Reading the interface between a minibinder and a YcxB family protein

The starting design is a 65-residue minibinder, a short loop followed by two helices, modelled against a largely helical surface of a YcxB family protein from Massilia. Nothing here was measured in an experiment: both the structures and the effects on binding are computational predictions.

Target sequence: MVFTVQYSLSEYSGFMWEHGGYLIRRRRLGALRTYLMLLKTTGSAALHFAAAGRGKLVYEFTVDDHGIVRSCSRGVTLIAWDDVIRIRRYRRGYLMVLKRGTLPIPYRCLGDAERSGMERYTETLKIAAQAGNDLTGVPA

Starting binder sequence: DPPEFDFLEAFNAYMRALEAALDVLEEGLAKIDSGDEEAISKVLDAANDVFDSIMDKYFSDYYNQ

Folding the sequences together gives this model.
């Protein structure tokens, strides 16, 4: 499947708030101490996004059983499924958790076929994680 | 000739900075009692400094491309 992403302010900040919130809750460090950090992180990113809005990159994703190709004016990045730990569902879209980072993908950018494909990948990775090992030979 | 801003790269930089700050908090708070507000405040300051350091480096590197 092939689709194009250009993040909106609400998507960028929403992904950050939800994923940052998830990272915080896993640590069990107390809501007040960490909430201010999340607010700082999300607020700073949102302001930065708004200030830089004239030169925003547009990304093109190609996602299939072989892997993920992310293209933009700065170059091409190839991501093997072996590097994708899981896909999380957030309010504004999917967030792919990679070994070295994340790939947020808004639902807004996906048609029905792309959304169905993303659900299939999400469930496949969820099942693999529950088994405690990657499915033998599939992501190789 | 500044490049177009890579918001996905910035998103991941912010997440790395947050995770590093949370690591500092987790390590620091494990060593002190929950009622020691001065010690807690110092750990929060250290975590915030780590966050700022990472983001200052990220924007410095971006601006100097």
């Amino acid at each position: 499947m092939v689709f194009t992403v250009q993040y909106s302010l609400s998507e960028y900040s929403g992904f950050m708030w939800e994923h940052g919130g998830y990272l915080i809750r896993r640590r069990r460090l107390g809501a007040l101490r960490t909430y201010l950090m999340l607010l700082k992180t999300t607020g700073s990113a949102a302001l930065h996004f708004a200030a830089a809005g004239r030169g925003k990159l547009v990304y093109e994703f190609t996602v299939d059983d072989h892997g993920i190709v992310r293209s933009c004016s700065r170059g091409v990045t190839l991501i093997a499924w072996d590097d994708v730990i899981r896909i999380r569902r957030y309010r504004r879209g999917y967030l792919m958790v990679l070994k070295r980072g994340t790939l947020p993908i808004p639902y807004r950018c996906l048609g029905d076929a792309e959304r169905s494909g993303m659900e299939r990948y999400t469930e496949t990775l969820k099942i693999a994680a529950q088994a405690g090992n990657d499915l033998t030979g599939v992501p190789a | 000739d500044p490049p177009e801003f890579d918001f996905l790269e910035a998103f991941n930089a912010y997440m790395r900075a947050l995770e590093a700050a949370l690591d500092v908090l987790e390590e620091g708070l494990a060593k002190i009692d929950s009622g020691d507000e001065e010690a807690i405040s110092k750990v929060l300051d250290a975590a915030n400094d780590v966050f700022d350091s990472i983001m200052d480096k990220y924007f410095s590197d971006y601006y100097n491309q």

The binder's opening loop runs past target G55 and L57. Helix 1 then sets F7, L8 and F11 into a patch that includes target Y12, Y59 and P104, continues along the target's helices with Y14, M15, L18 and L22, and offers D23 and E26 to target R27. Helix 2 makes sparser contact, from L44 against target R33 to F59 against target H48. Each mutant below is built on, and compared with, the best design so far, called the incumbent.

1. E19W ranks about the same as the starting design. The binder's glutamate, in helix 1, rests against target L23, and tryptophan keeps that contact while also reaching target R27. An indole can lie favorably along an arginine, but the added contact brings no predicted advantage here, and E19 stays.

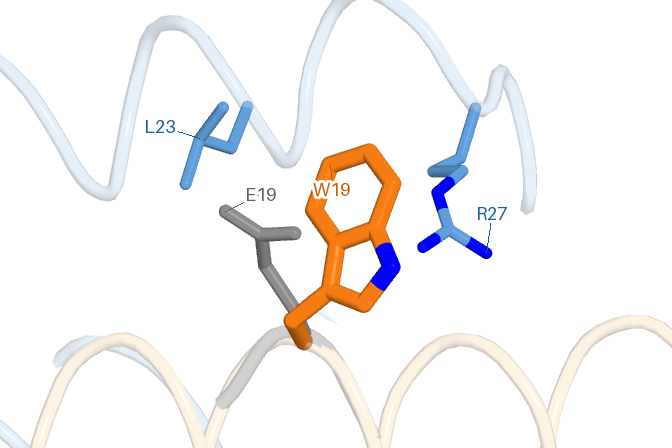
E19W beside target L23 and R27, with the old side chain in gray, the new one in orange and target residues in blue. Each close-up shows one of several predicted models, with close polar atoms joined by dashes; a bond that most other predictions lack is treated as absent in the text.

2. F7P comes out ahead in the prediction. At the start of helix 1, phenylalanine lies against target Y12, F49, A52 and K56. Proline keeps Y12 and F49 and settles against target Y7, L57 and Y59. The backbone hydrogen bond to target Y12 survives, although the one to Y59 goes, as do those from binder F5 to target G55 and L57. Proline often suits the first turn of a helix, so a compact fit and a more rigid backbone may outweigh these losses. This mutant becomes the incumbent.

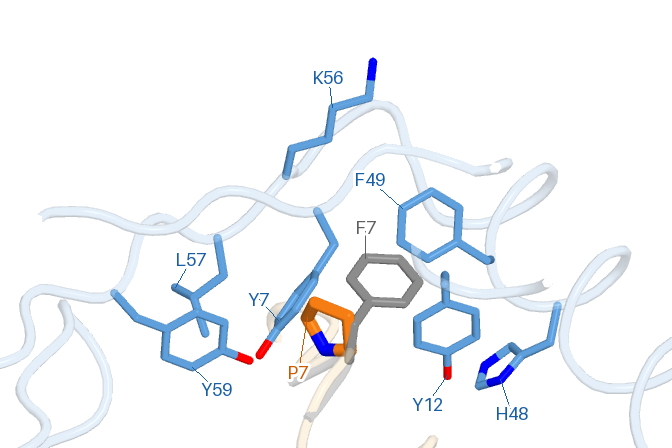
F7P among target Y7, Y12, F49, K56, L57 and Y59.

3. Y14F leaves the ranking essentially unchanged. Either ring at this helix 1 position contacts target M16, T41, S44 and A45, but phenylalanine lacks the hydroxyl that hydrogen bonds to the backbone of S44. Binder L18 and L22 also lose some contact. The ring appears to matter more than its hydroxyl in this setting, and the incumbent keeps Y14.

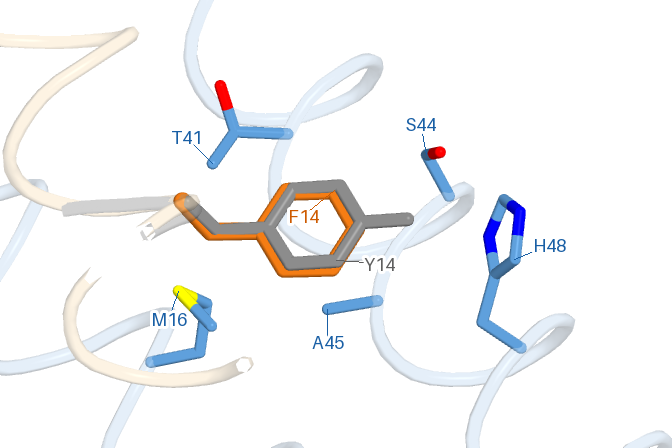
Y14F with target M16, T41, S44, A45 and H48.

4. With E4D, the modelled interaction is about as strong as before. In the binder's opening loop, glutamate hydrogen bonds to target S73 and makes a backbone hydrogen bond with target R74. Aspartate, one carbon shorter, only grazes them. Those bonds probably contribute little, perhaps because water competes for the same groups. The substitution is not kept.

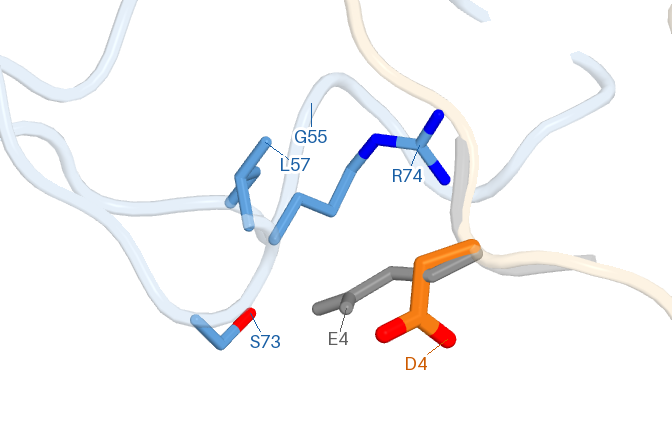
E4D near target G55, L57, S73 and R74.

5. I40E comes out level with the incumbent. This helix 2 isoleucine now merely brushes target R33, and glutamate finds no lasting partner, despite carrying the opposite charge to that arginine. Binder E37 also loses its salt bridge to target R33, binder N48 its hydrogen bond to target K40, and binder L25 its contact with target M37. Placing an acid near a base does not ensure that they pair. I40 remains.

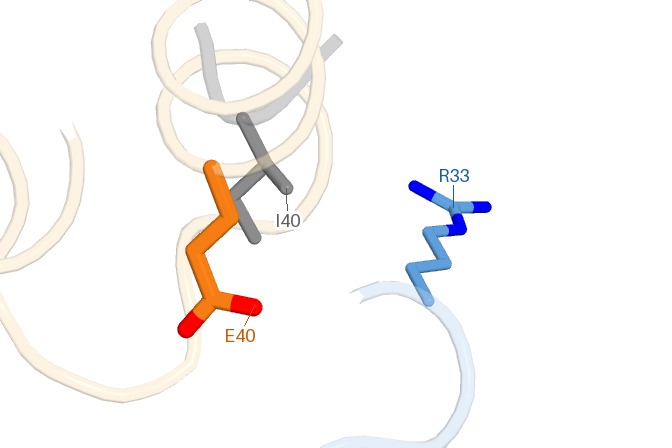
I40E beside target R33.

6. The calculation is similarly indifferent to I40V. Valine is a smaller branched hydrophobic residue, and like isoleucine it only skims target R33, while binder L25 again parts from target M37. Taken together, the substitutions at position 40 suggest a tolerant site on the rim of the interface. The incumbent is unchanged.

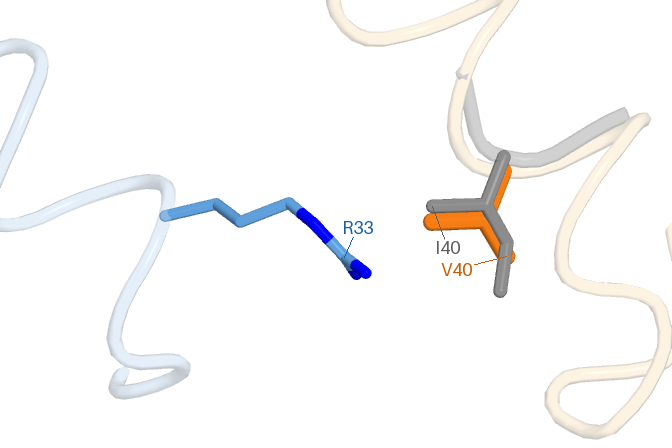
I40V beside target R33.

7. F11G makes the modelled interaction far weaker. From helix 1, the phenylalanine ring nestles among target Y12, F15, M16, L95 and P104, and the residue also makes a backbone hydrogen bond with Y12. Glycine has only glancing contact with target Y12 and T102. The binder's loop rearranges too: D6 gives up target L57, Y59 and R74 and pairs with target R70. The likely cause is an emptied hydrophobic pocket, perhaps compounded by glycine's tendency to loosen a helix. F11 is retained.

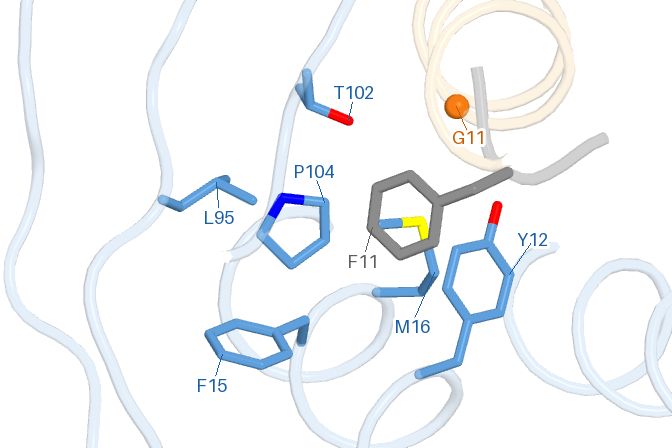
F11G among target Y12, F15, M16, L95, T102 and P104.

8. L18F is favored by the calculation. Leucine, midway along helix 1, touches target M37 and T41. Phenylalanine holds both and extends to target G20, L23, I24 and L38, spanning neighboring helices. Target G20 has no side chain, which plausibly leaves a hollow that the ring fills better than leucine does. The gain comes even though binder Y14 loses its hydrogen bond to the backbone of target S44. The incumbent is now F7P+L18F.

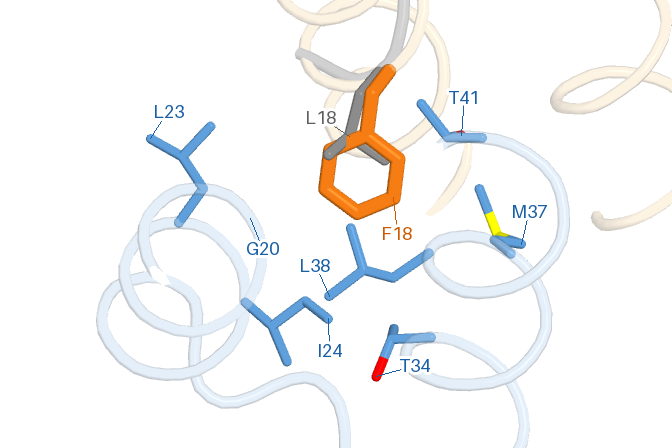
L18F among target G20, L23, I24, M37, L38 and T41.

9. E4Q makes no appreciable difference to the prediction. Glutamine reproduces the loop glutamate's hydrogen bond to target S73 and its backbone hydrogen bond with target R74, while farther away binder F18 slips off target L23. A negative charge at binder position 4 therefore seems dispensable, even beside an arginine. E4 stays.

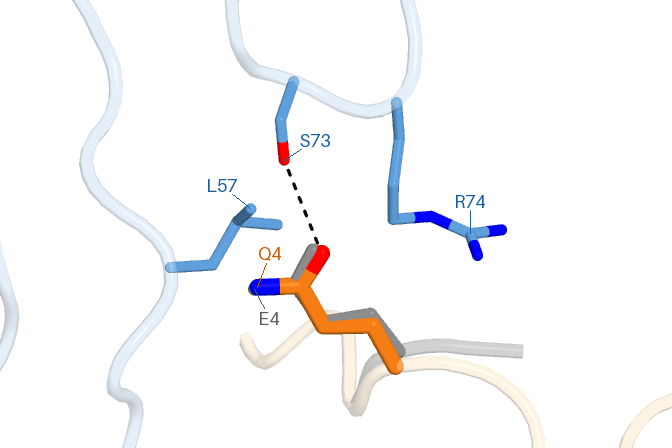
E4Q near target L57, S73 and R74.

10. With L44Y, the modelled interaction gets stronger. The helix 2 leucine reaches only target R33, whereas tyrosine lies against R33, T34 and M37 and hydrogen bonds to T34. A ring tipped with a hydroxyl seems well matched to this partly greasy, partly polar surface, though the contributions of ring and hydroxyl cannot be separated here. Nearby, binder L25 regains target M37, and binder L22 trades target I24 and T34 for L29. The incumbent becomes F7P+L18F+L44Y.

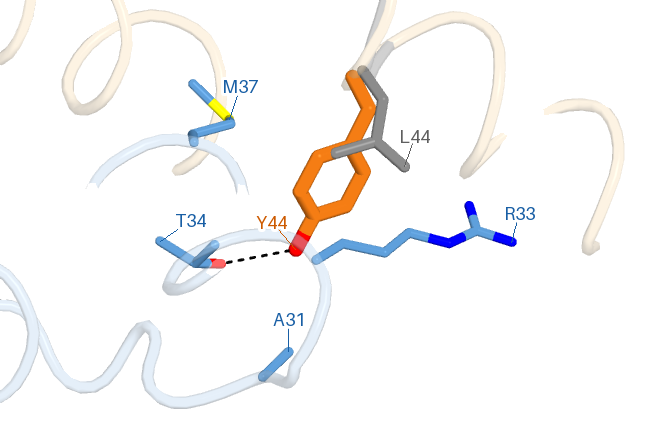
L44Y with target A31, R33, T34 and M37.

11. F59W ranks better than the incumbent. Late in helix 2, both the old and the new ring lean on target H48, so the contact partner alone does not explain the gain. The broader indole may cover the histidine more fully. Binder Y14 also forms a hydrogen bond to target S44, while binder F5 leaves target H48. The substitution is carried forward, giving F7P+L18F+L44Y+F59W.

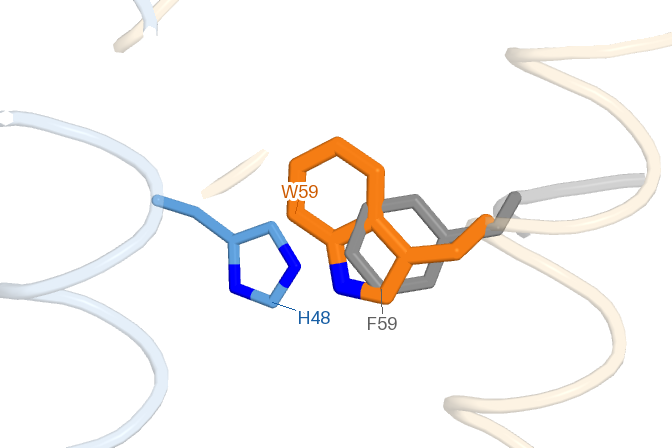
F59W beside target H48.

12. W59V falls behind in the prediction. Tryptophan rests on target H48, but the short valine makes no sustained contact with the target. Binder F5 and Y14 now touch that histidine, evidently without compensating, and Y14 loses its hydrogen bond to target S44. All the residues tried at position 59 fit the idea that reach and aromatic surface count there. W59 is kept.

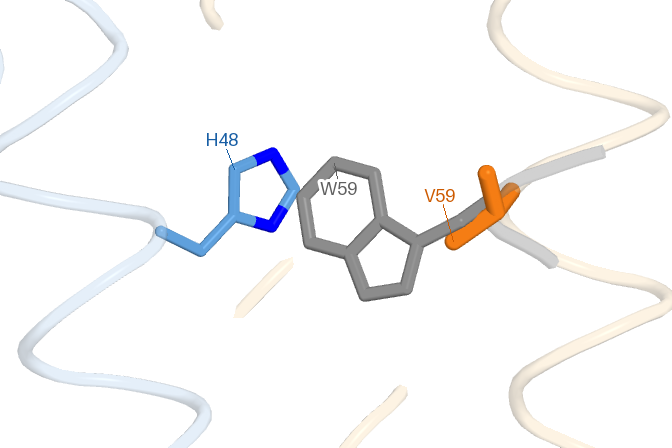
W59V beside target H48.

13. N48E is neither favored nor disfavored by the calculation. The helix 2 asparagine sits at the fringe of target R33, M37 and K40. Glutamate forms a salt bridge with R33 and presses against M37, while binder F51 loses contact with target K40. The changes may cancel, or the new ion pair may just repay the cost of drawing charges out of water. The incumbent retains N48.

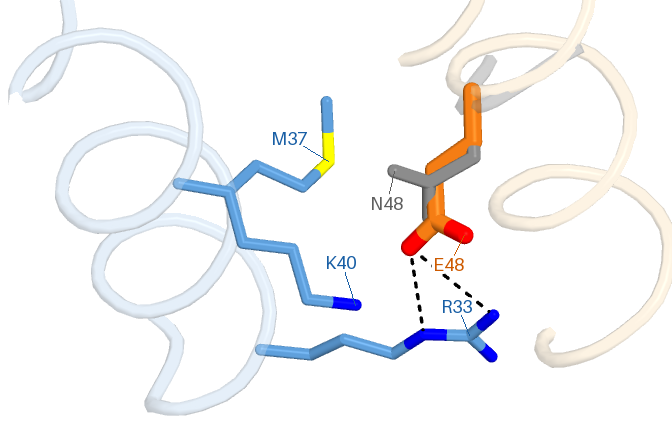
N48E with target R33, M37 and K40.

14. For D61N, the ranking holds roughly steady. Neither aspartate nor asparagine at this position, near the end of helix 2, engages the target consistently. Removing a charge that has no partner across the interface would be expected to matter little, and the substitution is not adopted.

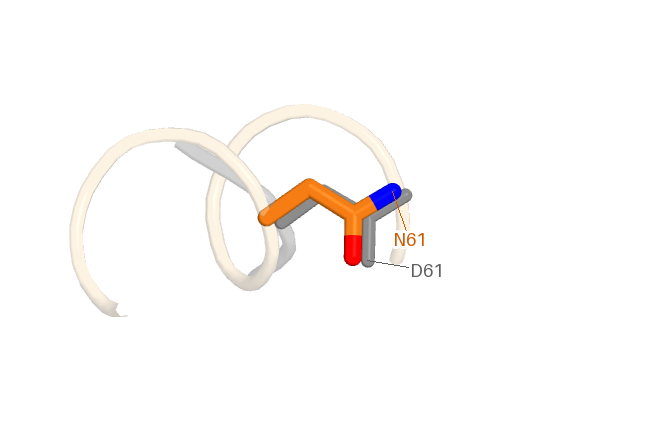
D61N, with no target residue close enough to be drawn.

15. F18V is disfavored by the calculation. Phenylalanine stretches from helix 1 to target G20, I24, M37, L38 and T41, and valine keeps only T41. New contacts from binder L22 to target I24 and from binder N48 to target M37 do not make up the difference. Since leucine also ranks below phenylalanine, the simplest reading is that this hollow needs a large side chain to fill it. F18 stays.

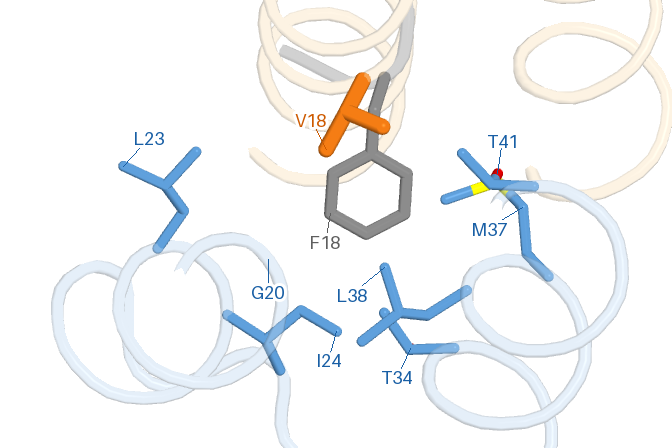
F18V among target G20, I24, M37, L38 and T41.

16. L22I ranks on a par with the incumbent. The helix 1 leucine contacts target L23, R27 and L29, and isoleucine, the same size but branched closer to the backbone, keeps L23 and R27. Binder L25 shifts from target L29 to T34, and binder E26 lies against target R27. The surrounding residues appear to absorb the change of shape, and L22 remains.

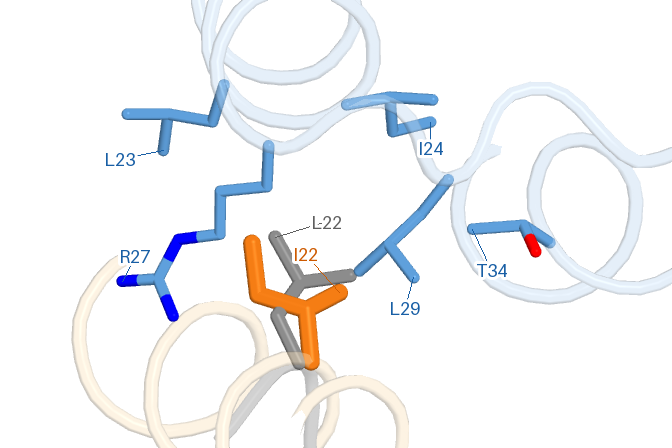
L22I with target L23, I24, R27, L29 and T34.

The best design of the series is F7P+L18F+L44Y+F59W. It ranks far better than the starting design, and its interface is predicted with confidence.

Final binder sequence: DPPEFDPLEAFNAYMRAFEAALDVLEEGLAKIDSGDEEAISKVYDAANDVFDSIMDKYWSDYYNQ

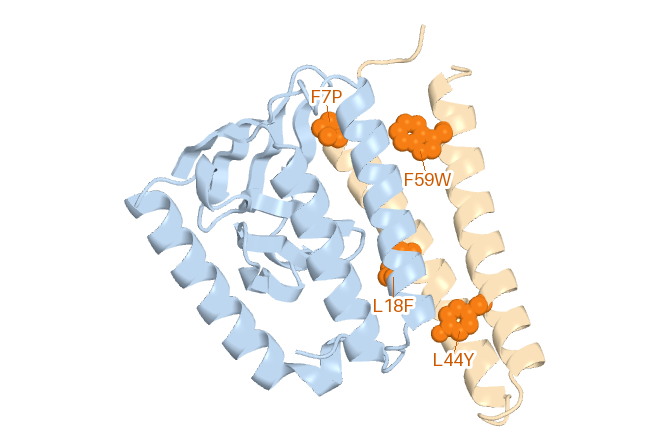
The whole final complex, with the target in pale blue, the binder in pale orange and the side chains changed by F7P+L18F+L44Y+F59W as orange spheres.

Against this target, the predictions chiefly favor hydrophobic and aromatic side chains sized to their sites. On helix 1, they prefer proline at position 7, against target Y12, F49, L57 and Y59; phenylalanine at 11, in the pocket lined by target Y12, F15, M16, L95 and P104; and phenylalanine at 18, between target G20 and I24 on one side and M37, L38 and T41 on the other. Binder position 14 accepts tyrosine or phenylalanine. On helix 2, they favor tyrosine at 44, within hydrogen-bonding reach of target T34, and tryptophan at 59, against target H48.

Around this core, the final model pairs acidic binder residues with target R27, R33, K40 and R74, although none of the charge changes tried, at binder positions 4, 19, 40, 48 and 61, moves the ranking appreciably. Extra bulk is not enough either, as tryptophan at 19 shows. What the predictions disfavor is putting a small residue in place of the binder's aromatic anchors: valine at 18 or 59 and, above all, glycine at 11.